The target is a DUF4265 domain-containing protein from Chitinophaga.

Target sequence: MAAEKTLMIKNTDSGILTIRLSDILNCINDGERYYWTILWIDAMGDPNGFYVLEFDEEINKSPDGYILDWEELIKLSRHPNQILDLLVIGDQEKSNLHRYSSDEEMNNKCKYVLELVDSSYWLVSIKDESTIGKIKSELPGVTEYLV

Starting minibinder sequence: GIRIIFARVRRRKGRERDPEILDISRIELDEDDGHLYVTFEVDGRESTYPAEVSPDGRFASVTIPDEDSDDDDVILSVHVFFEYVD

Predicted starting complex, target first:
């Protein structure tokens, strides 16, 4: 099986991971052309008025996650909170926004797969080479990860 | 002093989604000589570790191997949302 191009993003020094969802989204130039869903989220912080942070259990149990547009995803990324775990996928076809039985299938089908694990590192699988190049050049702590 | 707003201790194997949220009976943050330490108690066992602090100074965390597990792939993570109140 051919190795998929997945990047890991982790701090180069000790400390809580400083690379946020917004930093990754800033590398995506055409995110408004895609449909997005949150397939998993665990976050802490002030939930006041921010739906996604109030309803994480419902989202995590839903069959297709929480479908949102680019503006809503950007808003989540800028909300003052601490995300512990996150799995977000994006694709041009809304019918591809669902839970997959394997990470291999998910990474193969979706144009964007963004995962945060334990506020410690990102795993990103992105098919657009210009976006990959921007991530590697603009963000610290990026390495290739073979899945 | 330090006021804890919210704390969570989680147990995870590898990258598995849906980590176990542990019941904690004690959680404290203490600052000593410019360093922040988290003390927590799970299942009657108390532990203290140096904590990493977020750039905004509002979140503290530590991730360690679960010493109660024979599986080295099992991780405990402690996350504390806090504020200074002086």
């Amino acid at each position: 099986m051919a190795a998929e191009k997945t990047l890991m993003i982790k701090n180069t020094d000790s400390g809580i991971l400083t690379i946020r969802l917004s930093d990754i989204l800033n590398c995506i130039n055409d995110g408004e052309r895609y449909y997005w869903t949150i397939l998993w989220i665990d976050a802490m912080g002030d939930p006041n008025g921010f739906y996604v942070l109030e309803f994480d259990e419902e989202i995590n149990k839903s069959p297709d996650g929480y479908i949102l547009d680019w503006e809503e995803l950007i808003k989540l990324s800028r909300h003052p909170n601490q995300i512990l775990d996150l799995l977000v996928i994006g694709d041009q076809e809304k019918s591809n926004l669902h839970r997959y039985s394997s990470d291999e299938e998910m990474n193969n089908k979706c144009k964007y797969v963004l995962e945060l694990v334990d506020s410690s590192y990102w795993l990103v699988s992105i098919k657009d080479e210009s976006t990959i190049g921007k991530i590697k050049s603009e963000l610290p702590g990026v390495t290739e990860y073979l899945v | 002093g330090i006021r804890i707003i919210f704390a969570r201790v989680r147990r995870r194997k590898g990258r598995e989604r849906d980590p176990e949220i542990l019941d904690i009976s004690r959680i404290e943050l203490d600052e000593d000589d410019g360093h922040l330490y988290v003390t927590f108690e799970v299942d009657g066992r108390e532990s203290t570790y140096p904590a990493e602090v977020s750039p905004d100074g509002r979140f503290a965390s530590v991730t360690i191997p679960d010493e109660d597990s024979d599986d080295d792939d099992v991780i405990l993570s402690v996350h504390v949302f806090f504020e200074y109140v002086d």

All structures and binding outcomes described here are computed predictions, not measurements.

## Mutant 1: R12N, R17F

The starting design is the first template, and only an improved mutant replaces it. Its R12 forms salt bridges with target D85 and D118, while its R17 pairs with target D103 and E115 and rests on L87. Judged against the template, the R12N/R17F mutant's predicted hold on the target is far looser. N12 only grazes target D118 and F17 finds no stable partner, suggesting that this acidic surface needs positive charge.

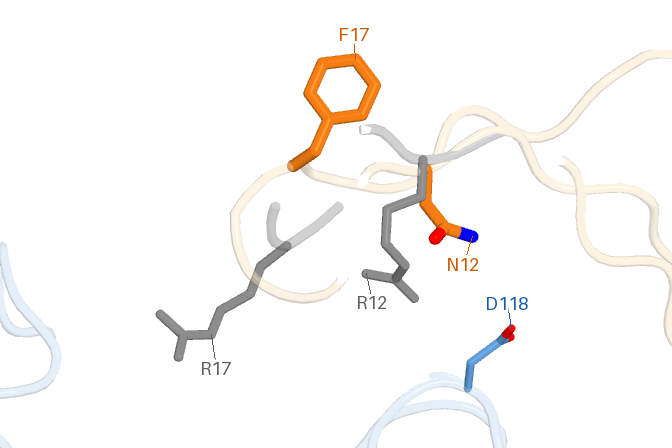
R12N and R17F near target D118, with the old binder overlaid on the new pose (old side chains gray, new ones orange, target residues blue). The close-ups each come from a single predicted structure, whose polar contacts are dashed; a bond that most other predictions lack is treated as absent in the text.

## Mutant 2: R8K, H79F

Binder R8 pairs with target D42; binder H79 touches target L84 and hydrogen-bonds to D118. The computed verdict on R8K/H79F is an improved binder. K8 keeps the salt bridge, and F79 lies against target M44, L84 and D118. Broader nonpolar packing may explain the gain, although neither substitution is tested alone. Both enter the template.

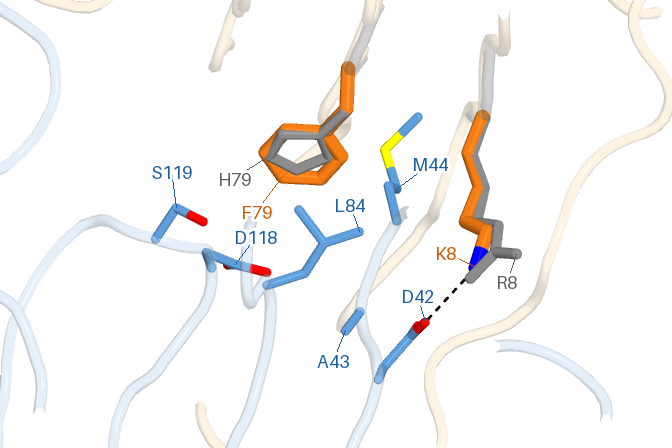
R8K and H79F with target D42, M44, L84 and D118.

## Mutant 3: D18N, P19E

In a binder loop, D18 rests on target W40 and P19 brushes target D85. The D18N/P19E mutant is expected to bind much more weakly than the template. N18 makes little contact with target W40, and E19 places a negative charge near target D42 and D85, which probably repel it.

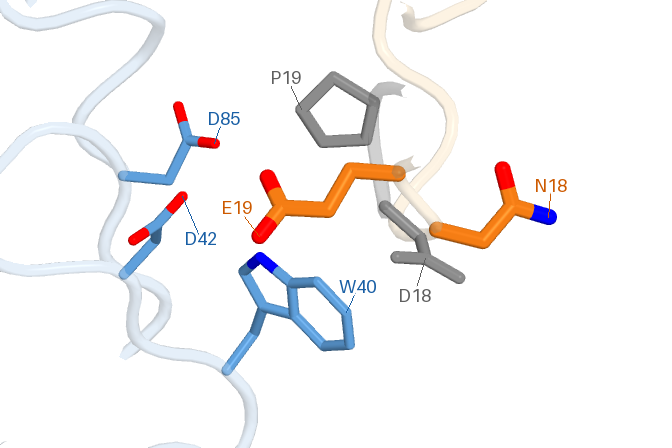
D18N and P19E with target W40, D42 and D85.

## Mutant 4: R15K, F79I

Binder R15 lies on target L123, and binder F79 on target M44, L84 and D118. Once R15K and F79I are in the sequence, predicted affinity is much lower. K15 still reaches target L123, but I79 retains only target L84. The smaller, branched side chain may cover this patch less well than a ring.

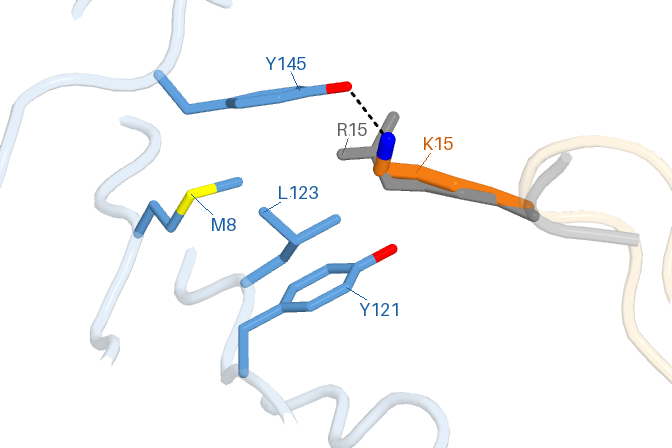
R15K with target M8, Y121, L123 and Y145.

## Mutant 5: R10G, R12S

On binder strand 1, R10 and R12 each pair with target D85 and D118; R10 also reaches target D42 and L84. Relative to the template, the modelled grip of R10G/R12S is far looser. No reliable pose emerges, so new contacts cannot be assigned, but lost charge complementarity is a plausible cause.

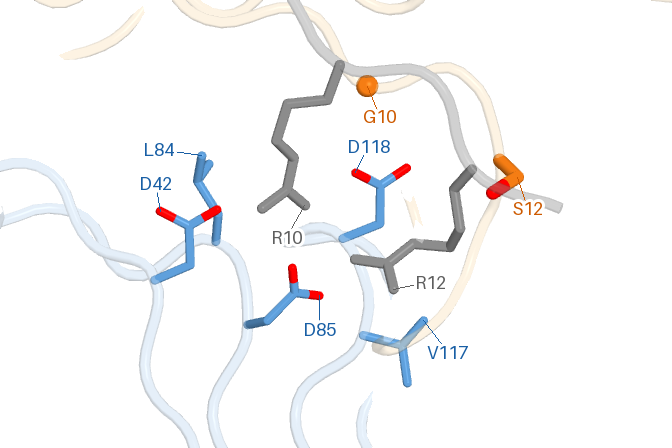
R10G and R12S with target D42, L84, D85 and D118.

## Mutant 6: F6L, R10Y, E52V

Binder F6 touches target G45, binder R10 bridges the target aspartates, and binder E52 lies on target G15 and I16. For F6L/R10Y/E52V, the prediction is an impaired binder. L6 shifts to target M44, and V52 preserves the loop packing. Y10 touches target L84 and hydrogen-bonds to D42, but its inability to form salt bridges is the likely cost.

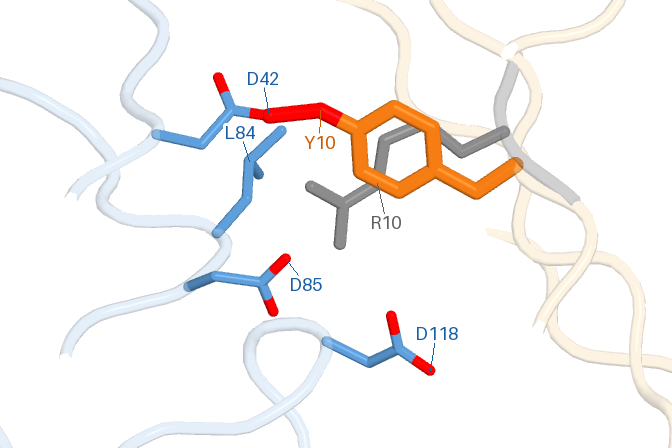
R10Y with target D42, L84, D85 and D118.

## Mutant 7: D18N, T63I, F81I

Binder D18 contacts target W40, binder T63 has no stable partner, and binder F81 covers target G45 and P47. The D18N/T63I/F81I mutant is predicted to bind more strongly than the template. N18 stays on target W40, I63 reaches target D118, and I81 meets target M44 and P47. Added packing and less negative charge near an acidic surface may both help. All three substitutions are carried forward.

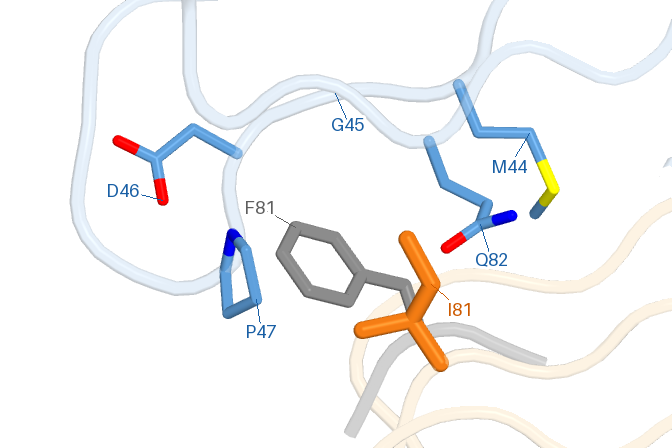
F81I with target M44, G45, P47 and Q82.

## Mutant 8: R17K, N18L

Binder R17 pairs with target D103 and E115 and touches L87 and W40; binder N18 also touches target W40. With R17K and N18L in place, computed affinity falls sharply. K17 keeps target W40 but pairs with D42 instead, and L18 has no lasting contact. Charge alone apparently does not preserve this loop's fit, which may depend on arginine's reach.

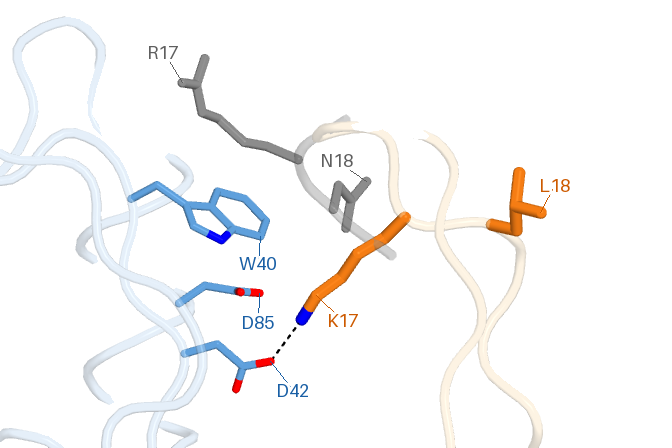
R17K and N18L with target W40, D42 and D85, the old binder overlaid on the new pose.

## Mutant 9: P19R, P55Q

Binder P19 skims target W40 and D85, and binder P55 sits on target T18. The predicted hold of P19R/P55Q is about as firm as the template's. Q55 keeps its packing. R19 gains a salt bridge to target D85 as binder R12 loses its own, and binder R15 leaves target Y121 and L123. Gains and losses seem to cancel, and the template is unchanged.

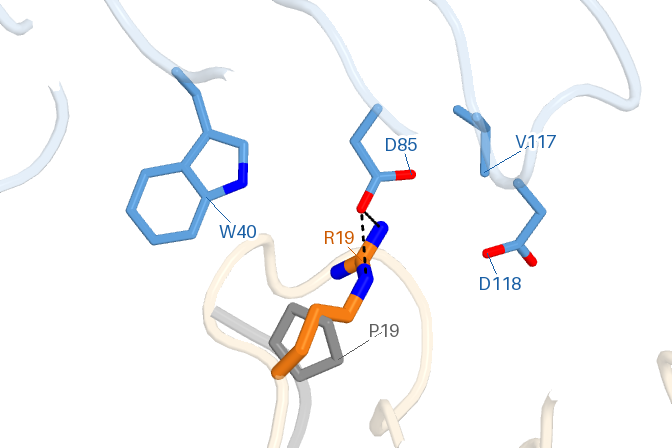
P19R with target W40, D85, V117 and D118.

## Mutant 10: R12M, A60Q

Binder R12 pairs with target D85 and D118, whereas binder A60 makes no consistent contact. The modelled verdict on R12M/A60Q is a severely impaired binder. M12 merely rests against target D118, and Q60 remains unengaged. A long neutral side chain appears unable to replace arginine's charge.

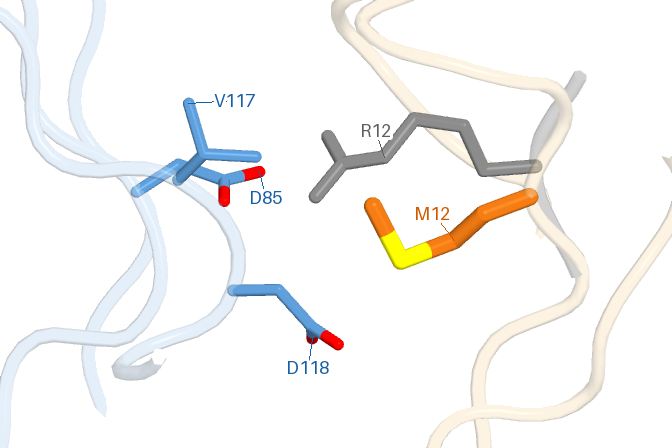
R12M with target D85, V117 and D118.

## Mutant 11: F6E, S25E

Binder F6 lies against target G45, and binder S25, on strand 2, has no regular partner. Stronger binding than the template's is expected of F6E/S25E. E6 touches target M44 and hydrogen-bonds to the G45 backbone, while E25 gains no contact. The hydrogen bond, which a phenyl ring cannot supply, is a plausible contributor, but the effects are not separated. Both substitutions join the template.

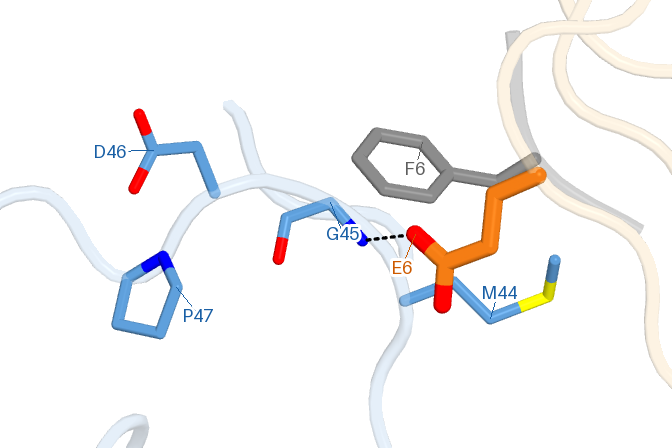
F6E with target M44, G45, D46 and P47.

## Mutant 12: R12P, S61R

Binder R12 bridges target D85 and D118, and binder S61 just reaches target I16. Once R12P and S61R are introduced, predicted affinity is far lower. R61 lies on target I16 and hydrogen-bonds to S120 and the S119 backbone, but P12 is disengaged. The new contacts apparently cannot offset the lost salt bridges, and proline may also distort the strand.

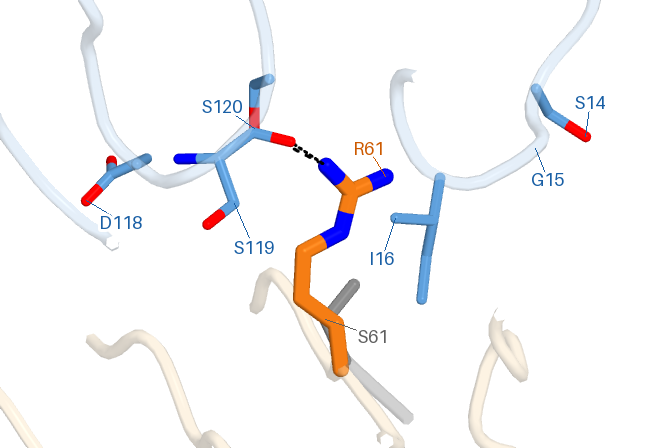
S61R with target I16, S119 and S120.

## Mutant 13: R10E, R15M, R17M

Binder R10 pairs with target D42, D85 and D118, and binder R15 and R17 with target D103 and E115. Against the template, R10E/R15M/R17M has a much looser computed hold. M15 touches target Y121; M17 contacts target W40, D85, L86 and E115, with a backbone hydrogen bond to W40. This packing probably cannot make up for the missing salt bridges and the repulsion between E10 and the target aspartates.

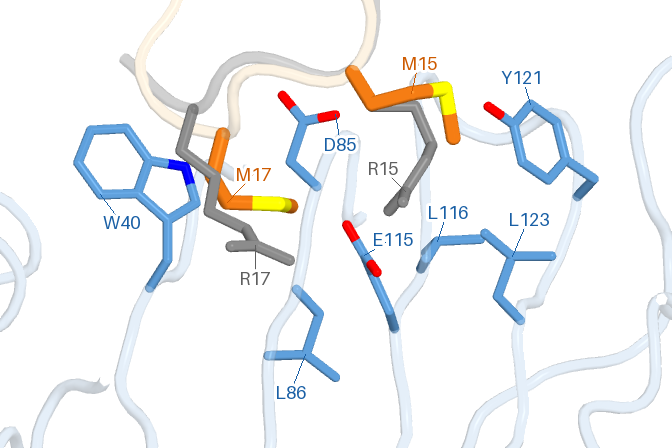
R15M and R17M with target W40, D85, E115 and Y121.

## Mutant 14: R10P, R12S

Binder R10 and R12 share the target's aspartate cluster. The prediction for R10P/R12S is an impaired binder. Neither new residue holds a contact, again implicating the salt bridges. Binder R17 leaves target L87 and gains a backbone hydrogen bond to target W40. The contacts do not establish why the penalty is milder than for R10G/R12S on an earlier template.

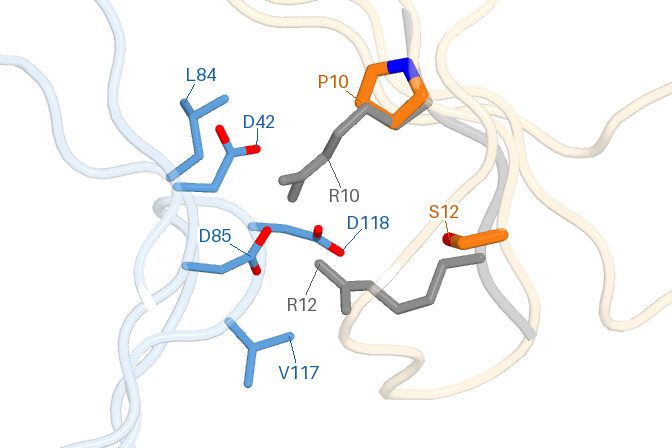
R10P and R12S with target D42, L84, D85 and D118.

## Mutant 15: E6F, F59L, S61Y

Binder E6 engages target M44 and G45. On binder strand 5, F59 covers target I16, Q82 and L84, and S61 grazes target I16. The E6F/F59L/S61Y mutant is expected to bind far more weakly than the template. F6 touches target G45 and P47 without a hydrogen bond, and L59 loses target L84. Y61 meets target G15 and I16, hydrogen-bonding to the latter's backbone, but seems to displace binder E52. Any of these losses could contribute.

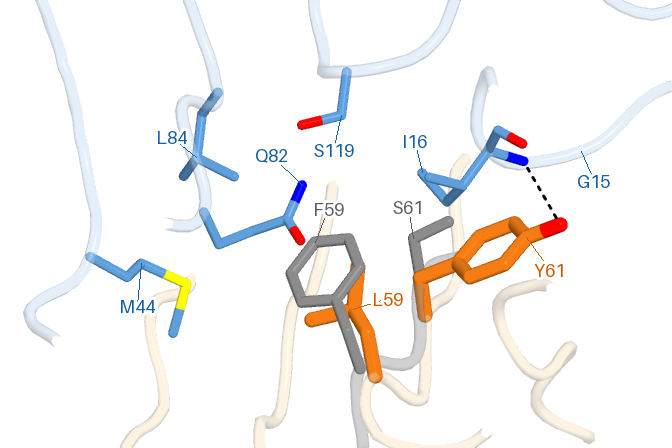
F59L and S61Y with target G15, I16, Q82 and L84.

## Mutant 16: E6W, V53S, F59M

Binder E6 hydrogen-bonds to target G45, binder V53 brushes target I16, and binder F59 spans target I16, Q82 and L84. With E6W, V53S and F59M in the sequence, modelled affinity is lower. S53 and M59 keep their predecessors' partners, while W6 lies on target M44 and L53. Loss of the backbone hydrogen bond is one possible cause.

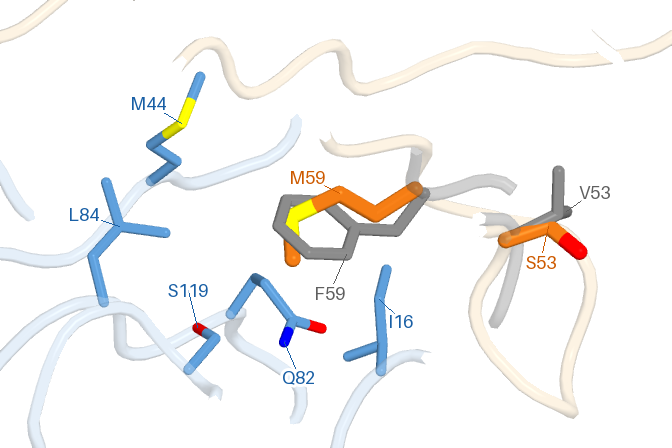
V53S and F59M with target I16, Q82 and L84.

## Mutant 17: N18P, F79I

Binder N18 rests on target W40, and binder F79, on strand 6, contacts target M44, L84 and D118. Compared with the template, N18P/F79I has a far looser predicted hold. P18 keeps target W40, but neighboring binder R17 loses target L87, and I79 no longer reaches target D118. Both F79I mutants fare poorly, suggesting a preference for the aromatic ring, although neither isolates it.

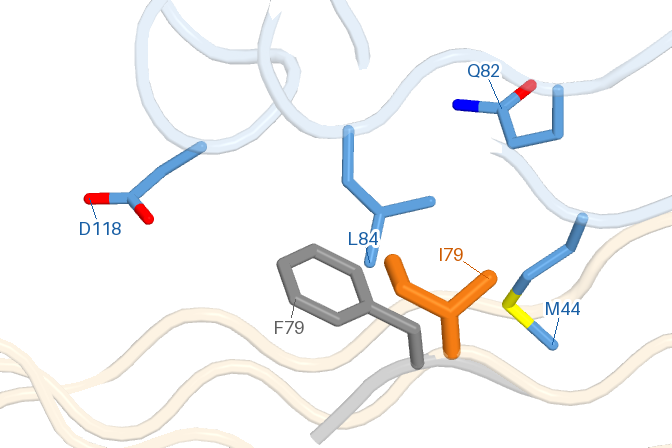
F79I with target M44, Q82, L84 and D118.

## Final design and target preferences

Mutant 11 is the best design, with far better predicted binding than the start. It carries F6E, R8K, D18N, S25E, T63I, H79F and F81I.

Final sequence: GIRIIEAKVRRRKGRERNPEILDIERIELDEDDGHLYVTFEVDGRESTYPAEVSPDGRFASVIIPDEDSDDDDVILSVFVIFEYVD

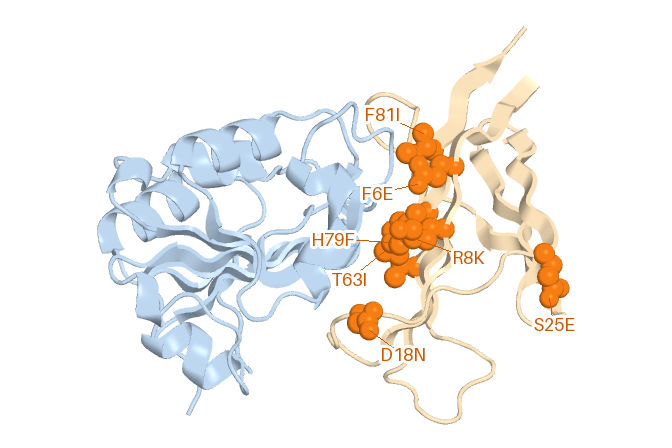
The final complex, with the target pale blue, the binder pale orange and side chains that differ from the start as orange spheres.

The predictions chiefly favor positive charge facing the target's acidic residues: binder R10 and R12 at target D85 and D118, binder K8 and R10 at target D42, and binder R15 and R17 at target D103 and E115. They also favor nonpolar packing around target M44 and L84, supplied by binder F59, F79 and I81. Glutamates appear useful at binder positions 6 and 52, where they hydrogen-bond to the backbone of target G45 and G15, respectively, and neutral binder N18 fits against target W40.

Because every mutant combines substitutions, individual preferences remain inferences. The predictions disfavor replacing the interface arginines, even with lysine or methionine, placing acidic side chains at binder positions 10 or 19, and giving up the aromatic rings at 59 and 79.